Designing a minibinder for 4-amino-4-deoxychorismate lyase

The target is 4-amino-4-deoxychorismate lyase from unclassified Bacteroidota.

Target sequence: MTNIKSCWRKYMYPLFETVCIRDAKVMYPEWHIRRYEESFLRFYGYPPQEPLFDSVSLLDSLQRLPASDTVKMKILYGSKGKTVELSPYSSKNIQTLKMVEADDIDYSLKFADRSCLDELTSQRDIYDDILIIKDEMVTDSSFCNIVFFDGDRYITPSTPLLRGVARQRLLDLGVIEEREIKAVDIGKFGSFVLINAMRDFFSLPQIPVGNIF

Starting binder: MTEELERQYARLSRMAPEVHSFRKFIRELERSGRLSASERSRLWGQLRILQQRFEDAIEEFFRELDRQ

A model of the two together, with the target as the first chain:
Amino acid sequence: MTNIKSCWRKYMYPLFETVCIRDAKVMYPEWHIRRYEESFLRFYGYPPQEPLFDSVSLLDSLQRLPASDTVKMKILYGSKGKTVELSPYSSKNIQTLKMVEADDIDYSLKFADRSCLDELTSQRDIYDDILIIKDEMVTDSSFCNIVFFDGDRYITPSTPLLRGVARQRLLDLGVIEEREIKAVDIGKFGSFVLINAMRDFFSLPQIPVGNIF
Amino acid sequence: MTEELERQYARLSRMAPEVHSFRKFIRELERSGRLSASERSRLWGQLRILQQRFEDAIEEFFRELDRQ
């Protein structure tokens, strides 16, 4: 019964946001709100009628936080409303990436249906995650944007699959810049960092580009 | 699963790819840059109707499940 409902609930709530709550505070809400409004418009063709963070729903969520310094708040949304899922955040230790070609992939919105990404990620073999190559260009890992370091500057692909909130925030702050990056040119960088809304860029380890296979 | 639940599930299974394909079609046309403002409004209006019908069918299916 519940499994059948969950199958069709992803069509009622086709999009989502993943929001970091640290020490009972919503992190970077402005960038999440902007992506919510843009994504809703792109998916439905009209602007959302409700805010991403309404005071009643937010207060209720903050009263139900699991015991953890960092909590993952997943907001699933659609035209008829939204649902909120809270879980303690447990970071993954990703050190190695397998390059996988996927010229036909579309994950330009944060779809609740991740089956196309899950299928690609199954190809990671012995590696921790994938690095998706589309039309010869570097894009994203299965759940992060990627930022390269060339010894002087932090550079992110101008061709992401998904325009992540953390990515956009760092662009707006001038911390990173966009560049077209071909898969064959990855070796020109020294290291990389994997970013998303749950991962603080300034505290993340830099990983050698030799860890991309 | 009852005959009614099976019938409604089959209906949803047919509707989902239709809505998905039509949304994809509109997005591809917008990317081409060849849509007039009136054509865009008409196509998005048609999608809104299809999407609402699909969402209503899902809600009807959930009500039938709760009745079982």
């Amino acid at each position: 019964m519940t499994n059948i409902k969950s199958c069709w609930r992803k069509y009622m709530y086709p999009l989502f946001e993943t929001v970091c709550i640290r020490d009972a505070k919503v992190m970077y809400p402005e960038w999440h709100i902007r992506r919510y409004e843009e994504s809703f418009l792109r998916f439905y063709g009209y602007p959302p009628q409700e805010p991403l963070f309404d005071s009643v729903s937010l207060l209720d969520s903050l009263q139900r936080l699991p015991a953890s310094d960092t909590v993952k708040m997943k907001i699933l949304y659609g035209s008829k409303g939204k649902t909120v899922e809270l879980s303690p955040y447990s970071s993954k230790n990703i050190q190695t990436l397998k390059m996988v070609e996927a010229d036909d992939i579309d994950y330009s919105l944060k779809f609740a249906d991740r089956s196309c990404l899950d299928e690609l990620t199954s190809q990671r073999d012995i590696y921790d995650d994938i690095l998706i190559i589309k039309d010869e260009m570097v894009t994203d890992s299965s759940f992060c944007n990627i930022v390269f370091f060339d010894g002087d500057r932090y550079i992110t692909p101008s061709t992401p699959l998904l325009r992540g909130v953390a990515r956009q925030r760092l662009l707006d702050l001038g911390v990173i810049e966009e560049r077209e990056i071909k898969a064959v040119d990855i070796g020109k960088f020294g290291s990389f960092v994997l970013i998303n809304a749950m991962r603080d860029f300034f505290s993340l380890p830099q990983i050698p580009v030799g860890n991309i296979f | 699963m009852t005959e009614e639940l099976e019938r409604q599930y089959a209906r949803l299974s047919r509707m989902a790819p239709e809505v998905h394909s039509f949304r994809k079609f509109i997005r591809e046309l917008e990317r081409s840059g060849r849509l007039s403002a009136s054509e865009r409004s008409r196509l998005w209006g048609q999608l809104r109707i299809l999407q609402q019908r699909f969402e209503d069918a899902i809600e009807e299916f959930f009500r039938e499940l709760d009745r079982q």

All structures and binding effects described here are computed, not measured.

1. What does R23M+R27K+D56L do to the starting binder? Result: It is predicted to weaken binding. In the binder's first helix, Met23 still rests on target Phe43 but lacks arginine's hydrogen bond to that backbone, and Lys27 loses a hydrogen bond to target Ser108. In the second helix, Leu56 gives up a salt bridge with target Lys80. These polar losses may share the blame.

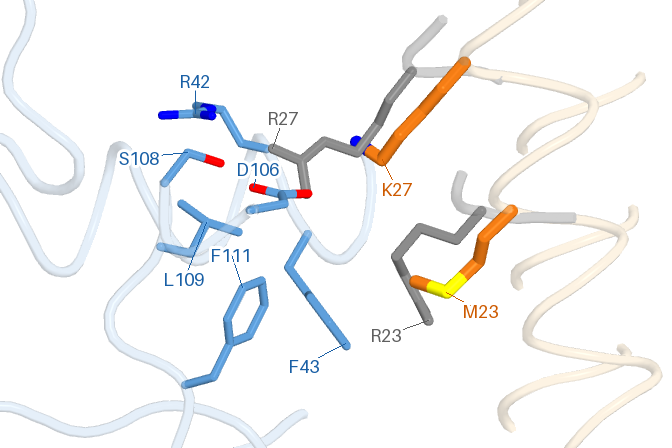
R27K and R23M near target Arg42, Phe43 and Ser108, with old side chains gray, new ones orange and target residues blue. The close-ups each come from a single predicted structure, whose polar contacts are dashed; some don't hold up in repeat predictions, and the text doesn't count them.

2. How does W44A+E55Q+D56L fare? Result: Predicted binding weakens greatly. No reliable pose emerges, so the cause is uncertain. Alanine removes the second-helix ring that covered target Phe43, Tyr44 and Gly45, while the other edits remove two negative charges beside target Lys80.

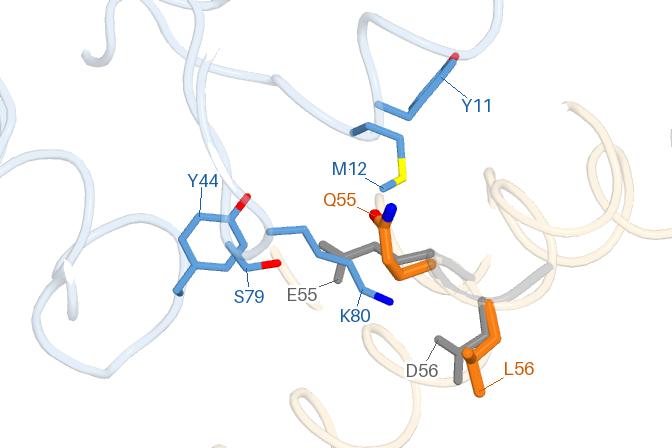
E55Q and D56L, laid onto the earlier pose, near target Met12, Ser79 and Lys80.

3. What happens with R27H+E55W+D66Q? Result: The mutant is predicted to weaken binding sharply. The binder docks differently, with Trp55 on target Val26 and Phe53 and Gln66 on target Asp23 and Ala24. Glu55's hydrogen bond to target Ser79 and Asp66's salt bridge with target Lys5 are gone, though no one edit can be singled out.

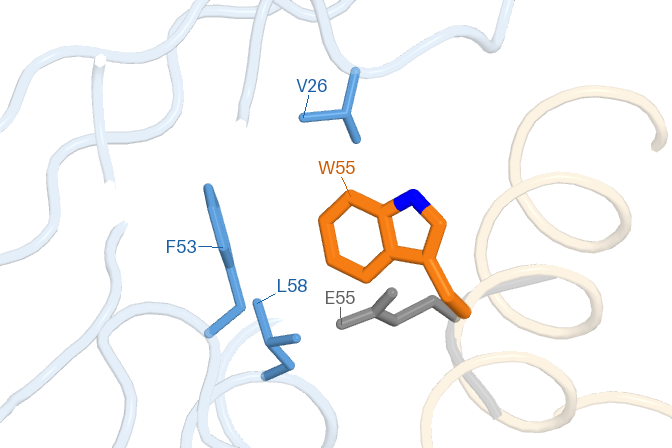
E55W near target Val26, Phe53 and Leu58, with the old binder laid onto the mutant's pose.

4. What is the effect of R23E? Result: A large weakening of binding is predicted. The binder has no dependable placement. Arg23 lay against target Phe43 and hydrogen-bonded to its backbone; glutamate is shorter and cannot donate such a bond, which may explain the loss.

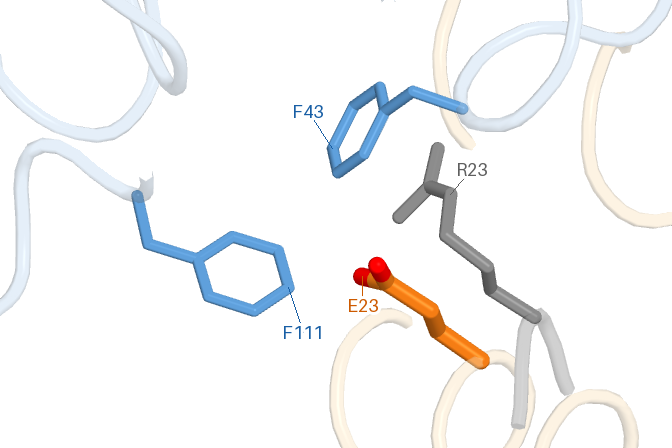
R23E beside target Phe43 and Phe111.

5. What does L12F change? Result: It is predicted to weaken binding considerably. This first-helix position still touches target Trp8, and binder Ile58 now does too. However, binder Tyr9, Phe61 and Phe62 lose target Ile4, Trp8 and Arg9, respectively. The larger ring probably crowds the packing against this target helix.

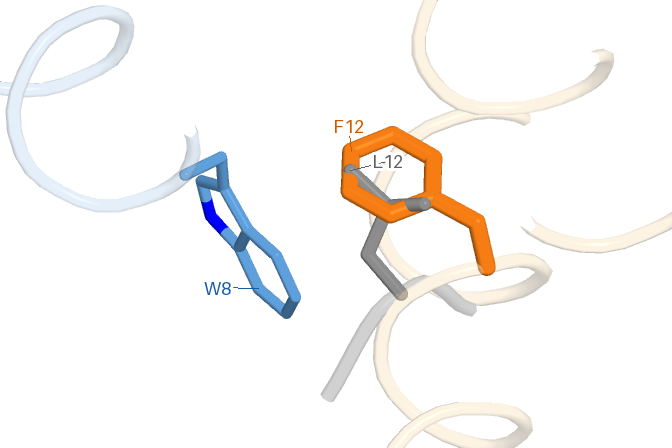
L12F beside target Trp8.

6. How does R48Y+Q51K+F62Y perform? Result: Binding is expected to be much weaker. These second-helix positions had met target Tyr46, Tyr44 and the Lys5, Trp8 and Arg9 patch, respectively. The mutant has no trustworthy pose, so contacts cannot show which edit matters.

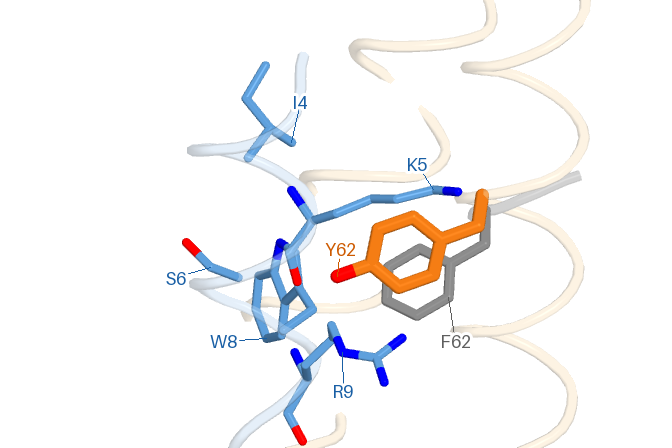
F62Y, laid onto the earlier pose, near target Lys5, Trp8 and Arg9.

7. What comes of L12W+Q51R+E59F? Result: The prediction is a severe weakening of binding. Its pose is unresolved. Trp12 may crowd target Trp8, as Phe12 seemed to. Arg51 also puts a charge where glutamine met target Tyr44, and Phe59 cannot keep glutamate's salt bridge with target Lys80.

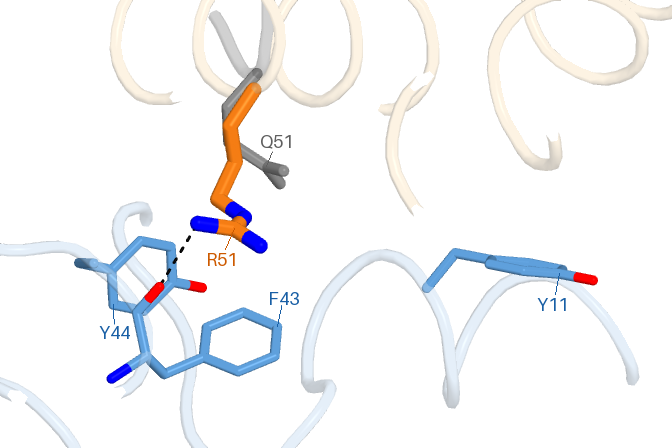
Q51R near target Tyr11, Phe43 and Tyr44.

8. What does R27K do alone? Result: Predicted binding is essentially unchanged. Lysine trades a hydrogen bond to target Ser108 for one to the backbone of target Arg42, and still holds a positive charge near that arginine. This suggests that the first mutant suffered mainly from its other edits.

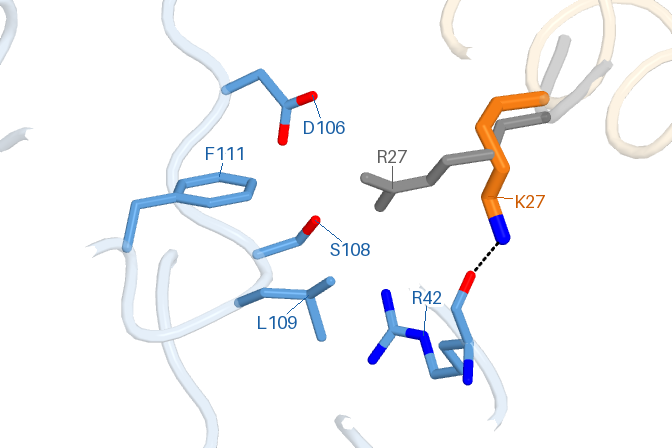
R27K near target Arg42, Asp106 and Ser108.

9. How does R23K+R27E+F62M compare? Result: It is predicted to weaken binding. Lys23 preserves both the packing and the backbone hydrogen bond at target Phe43. Glu27, however, loses target Ser108 and sits near the like-charged target Asp106, while Met62 keeps target Lys5 and Trp8 but misses Arg9. Repulsion and reduced packing could both contribute.

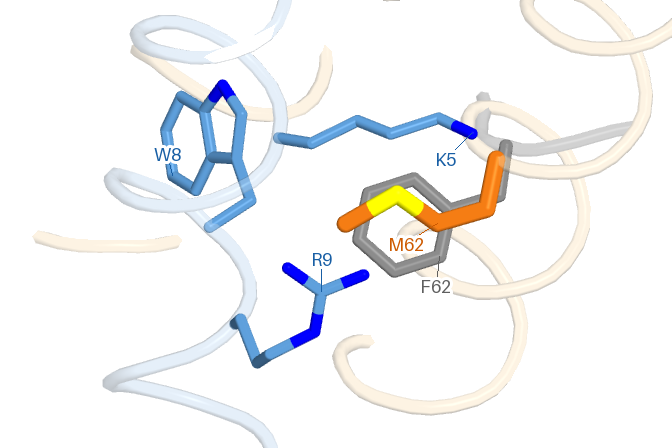
F62M near target Lys5, Trp8 and Arg9.

10. What follows from L47V? Result: Predicted binding becomes far weaker. Second-helix Leu47 only grazed target Phe43, and valine makes no lasting contact. Binder Arg27 loses its hydrogen bond to target Ser108, while Glu55 gains one to target Tyr44. These shifts hardly explain so large an effect; valine's poorer fit in helices may play a part.

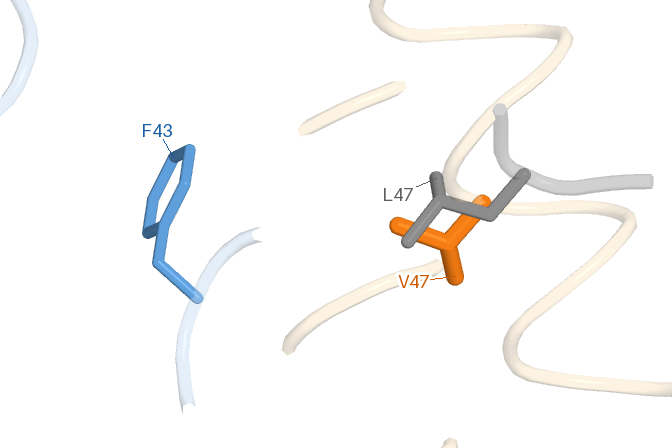
L47V near target Phe43.

11. What does Y9N+S38A+F62W bring? Result: It is predicted to strengthen binding. First-helix Asn9 replaces tyrosine's packing on target Ile4 and Trp8 with a hydrogen bond to Trp8. Trp62 leaves Trp8, keeps target Lys5 and Arg9, reaches Met12 and hydrogen-bonds to the Lys5 backbone. Position 38 stays off the target, while binder Met1 and Ile58 pick up target Ile4 and Trp8, respectively. Credit cannot be divided, and all three edits carry forward into the best design so far.

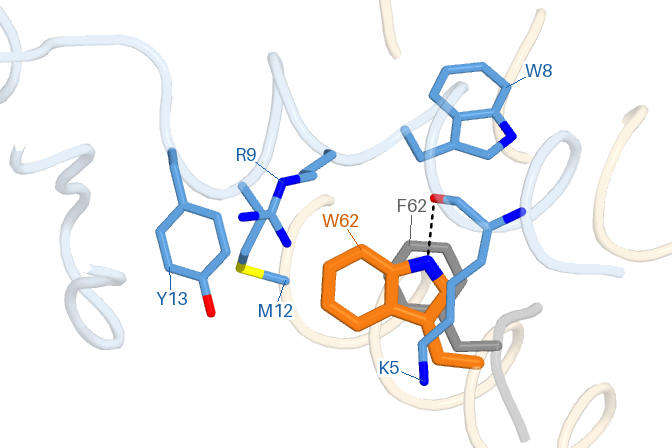
F62W near target Lys5, Trp8, Arg9 and Met12.

12. What happens when R27W is added? Result: Binding is predicted to strengthen. In the best design so far, Arg27 formed a salt bridge with target Asp106 and a hydrogen bond with Ser108, but sat near the positive Arg42. Tryptophan instead packs against target Arg42, Phe43, Leu109 and Phe111 and hydrogen-bonds to the Arg42 backbone. Binder Glu30 also gains a salt bridge with Arg42. A large neutral ring apparently suits this largely hydrophobic patch, and the edit is kept.

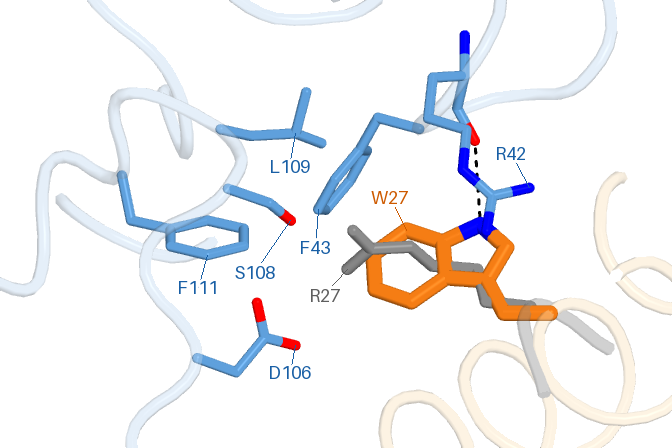
R27W among target Arg42, Phe43, Leu109 and Phe111.

13. How does M1V+R23L+W44H fare? Result: Against the best design so far, it is predicted to weaken binding greatly. At the binder's tip, Val1 loses target Ile4. Leu23 touches target Phe43 and Phe111 but lacks the backbone hydrogen bond, and His44 no longer covers target Phe43, Tyr44 and Gly45. Binder Trp27 and Glu30 also lose their polar links to target Arg42, suggesting that this whole region loosens.

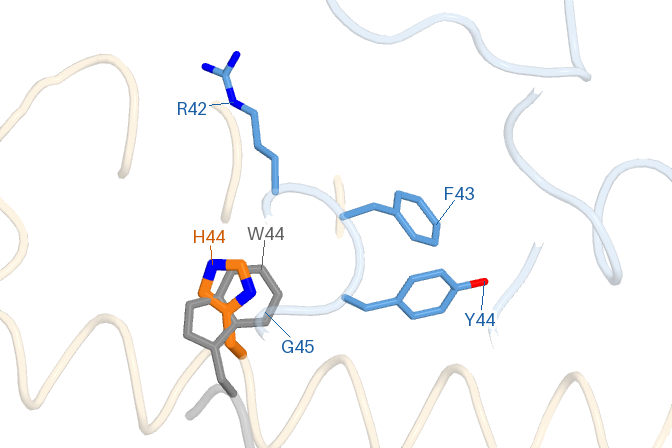
W44H near target Arg42, Phe43, Tyr44 and Gly45.

14. What does Q52E do? Result: No real change in binding is predicted, and the edit is not kept. Second-helix Gln52 only brushed target Lys80, and glutamate makes no persistent contact, so the added charge seems to find no partner.

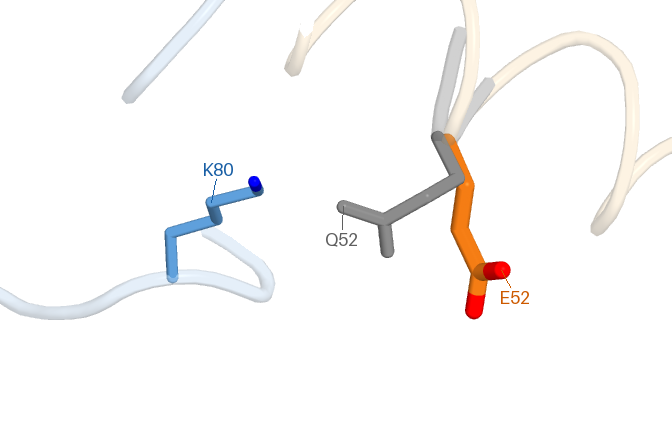
Q52E near target Lys80.

15. What is the effect of L12A? Result: Predicted binding holds about level, so Leu12 stays. Alanine still touches target Trp8, which binder Ser13 and Trp62 now also pack against, while binder Ile58 loses target Tyr11. Neighbors appear to compensate for a smaller side chain here, whereas extra bulk was poorly accommodated.

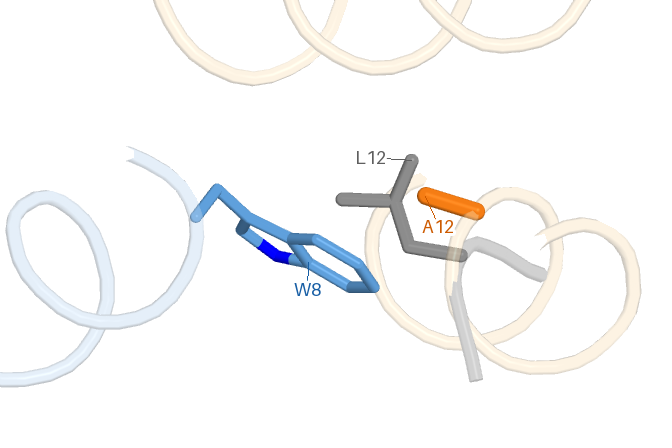
L12A beside target Trp8.

16. How does S13F+R48K+W62F compare? Result: Binding is expected to stay much the same, and none of the edits is kept. First-helix Phe13 packs on target Trp8, which serine only skimmed, and Lys48 keeps arginine's contact with target Tyr46. Phe62 trades target Met12 for Trp8. Either tryptophan is dispensable at 62 or the other edits offset its loss.

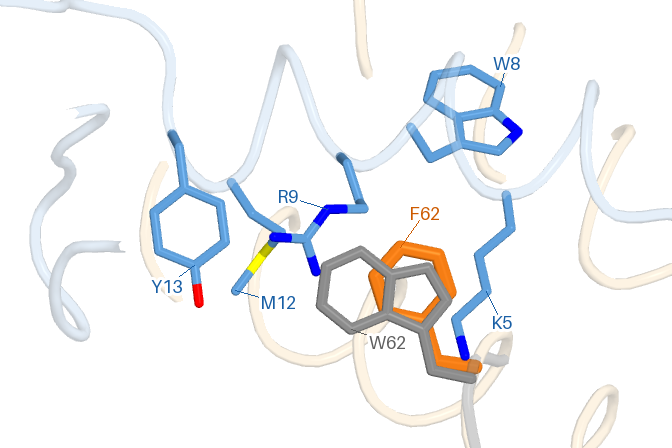
W62F near target Lys5, Trp8, Arg9 and Met12.

17. What comes of M1N+S13A+F54L? Result: It leaves predicted binding about unchanged and is not carried forward. Asn1 loses target Ile4, and second-helix Leu54 loses the ring's contacts with target Trp8 and Tyr11. Binder Trp44 and Glu59 also stop packing on target Phe43 and Lys80, respectively. New contacts, from Ala13 to target Trp8 and binder His20 to target Phe111, may compensate.

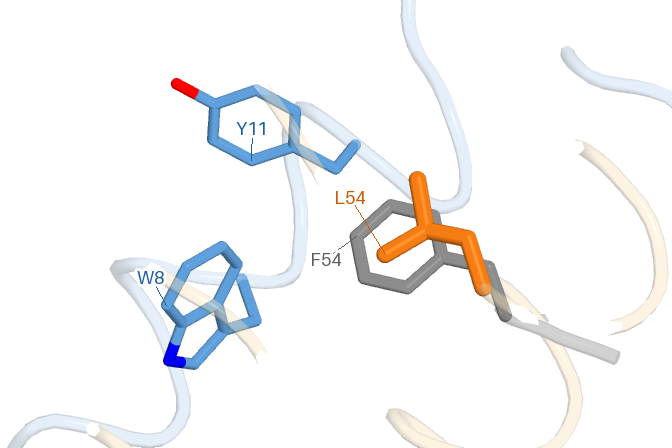
F54L near target Trp8 and Tyr11.

The best design overall is the starting binder with Y9N+R27W+S38A+F62W. It is predicted to bind far more strongly than the start, with a confidently modelled interface.

Final binder: MTEELERQNARLSRMAPEVHSFRKFIWELERSGRLSAAERSRLWGQLRILQQRFEDAIEEFWRELDRQ

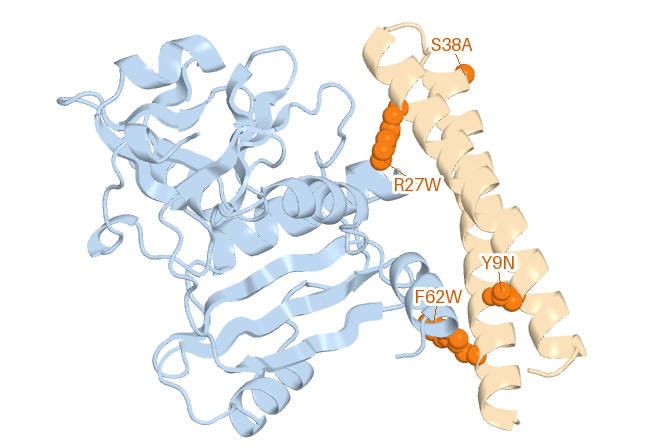
The final complex, with the target pale blue, the binder pale orange and side chains that differ from the start as orange spheres.

What does this target want from a binder? Around target Arg42, Phe43 and Tyr44, the predictions favor tryptophan at binder position 27, reaching Leu109 and Phe111, with Glu30 nearby to pair with Arg42. They also favor a long hydrogen-bond donor such as arginine at 23, and leucine over valine at 47. Trp44 and Gln51 look worth keeping, though they were changed only in combinations.

Against the target helix bearing Trp8, the predictions favor close packing without crowding: leucine or alanine at binder position 12, hydrophobic side chains at 58 and 61, and tryptophan or phenylalanine at 62. Asn9 offers Trp8 a hydrogen bond, though its own value is untested. Binder Glu55, Asp56 and Glu59 complement the target loop at Ser79 and Lys80, and every combination that removed one of these acids fared worse in prediction. The clearest things to avoid are glutamate at 23, a bulky ring at 12 and valine at 47.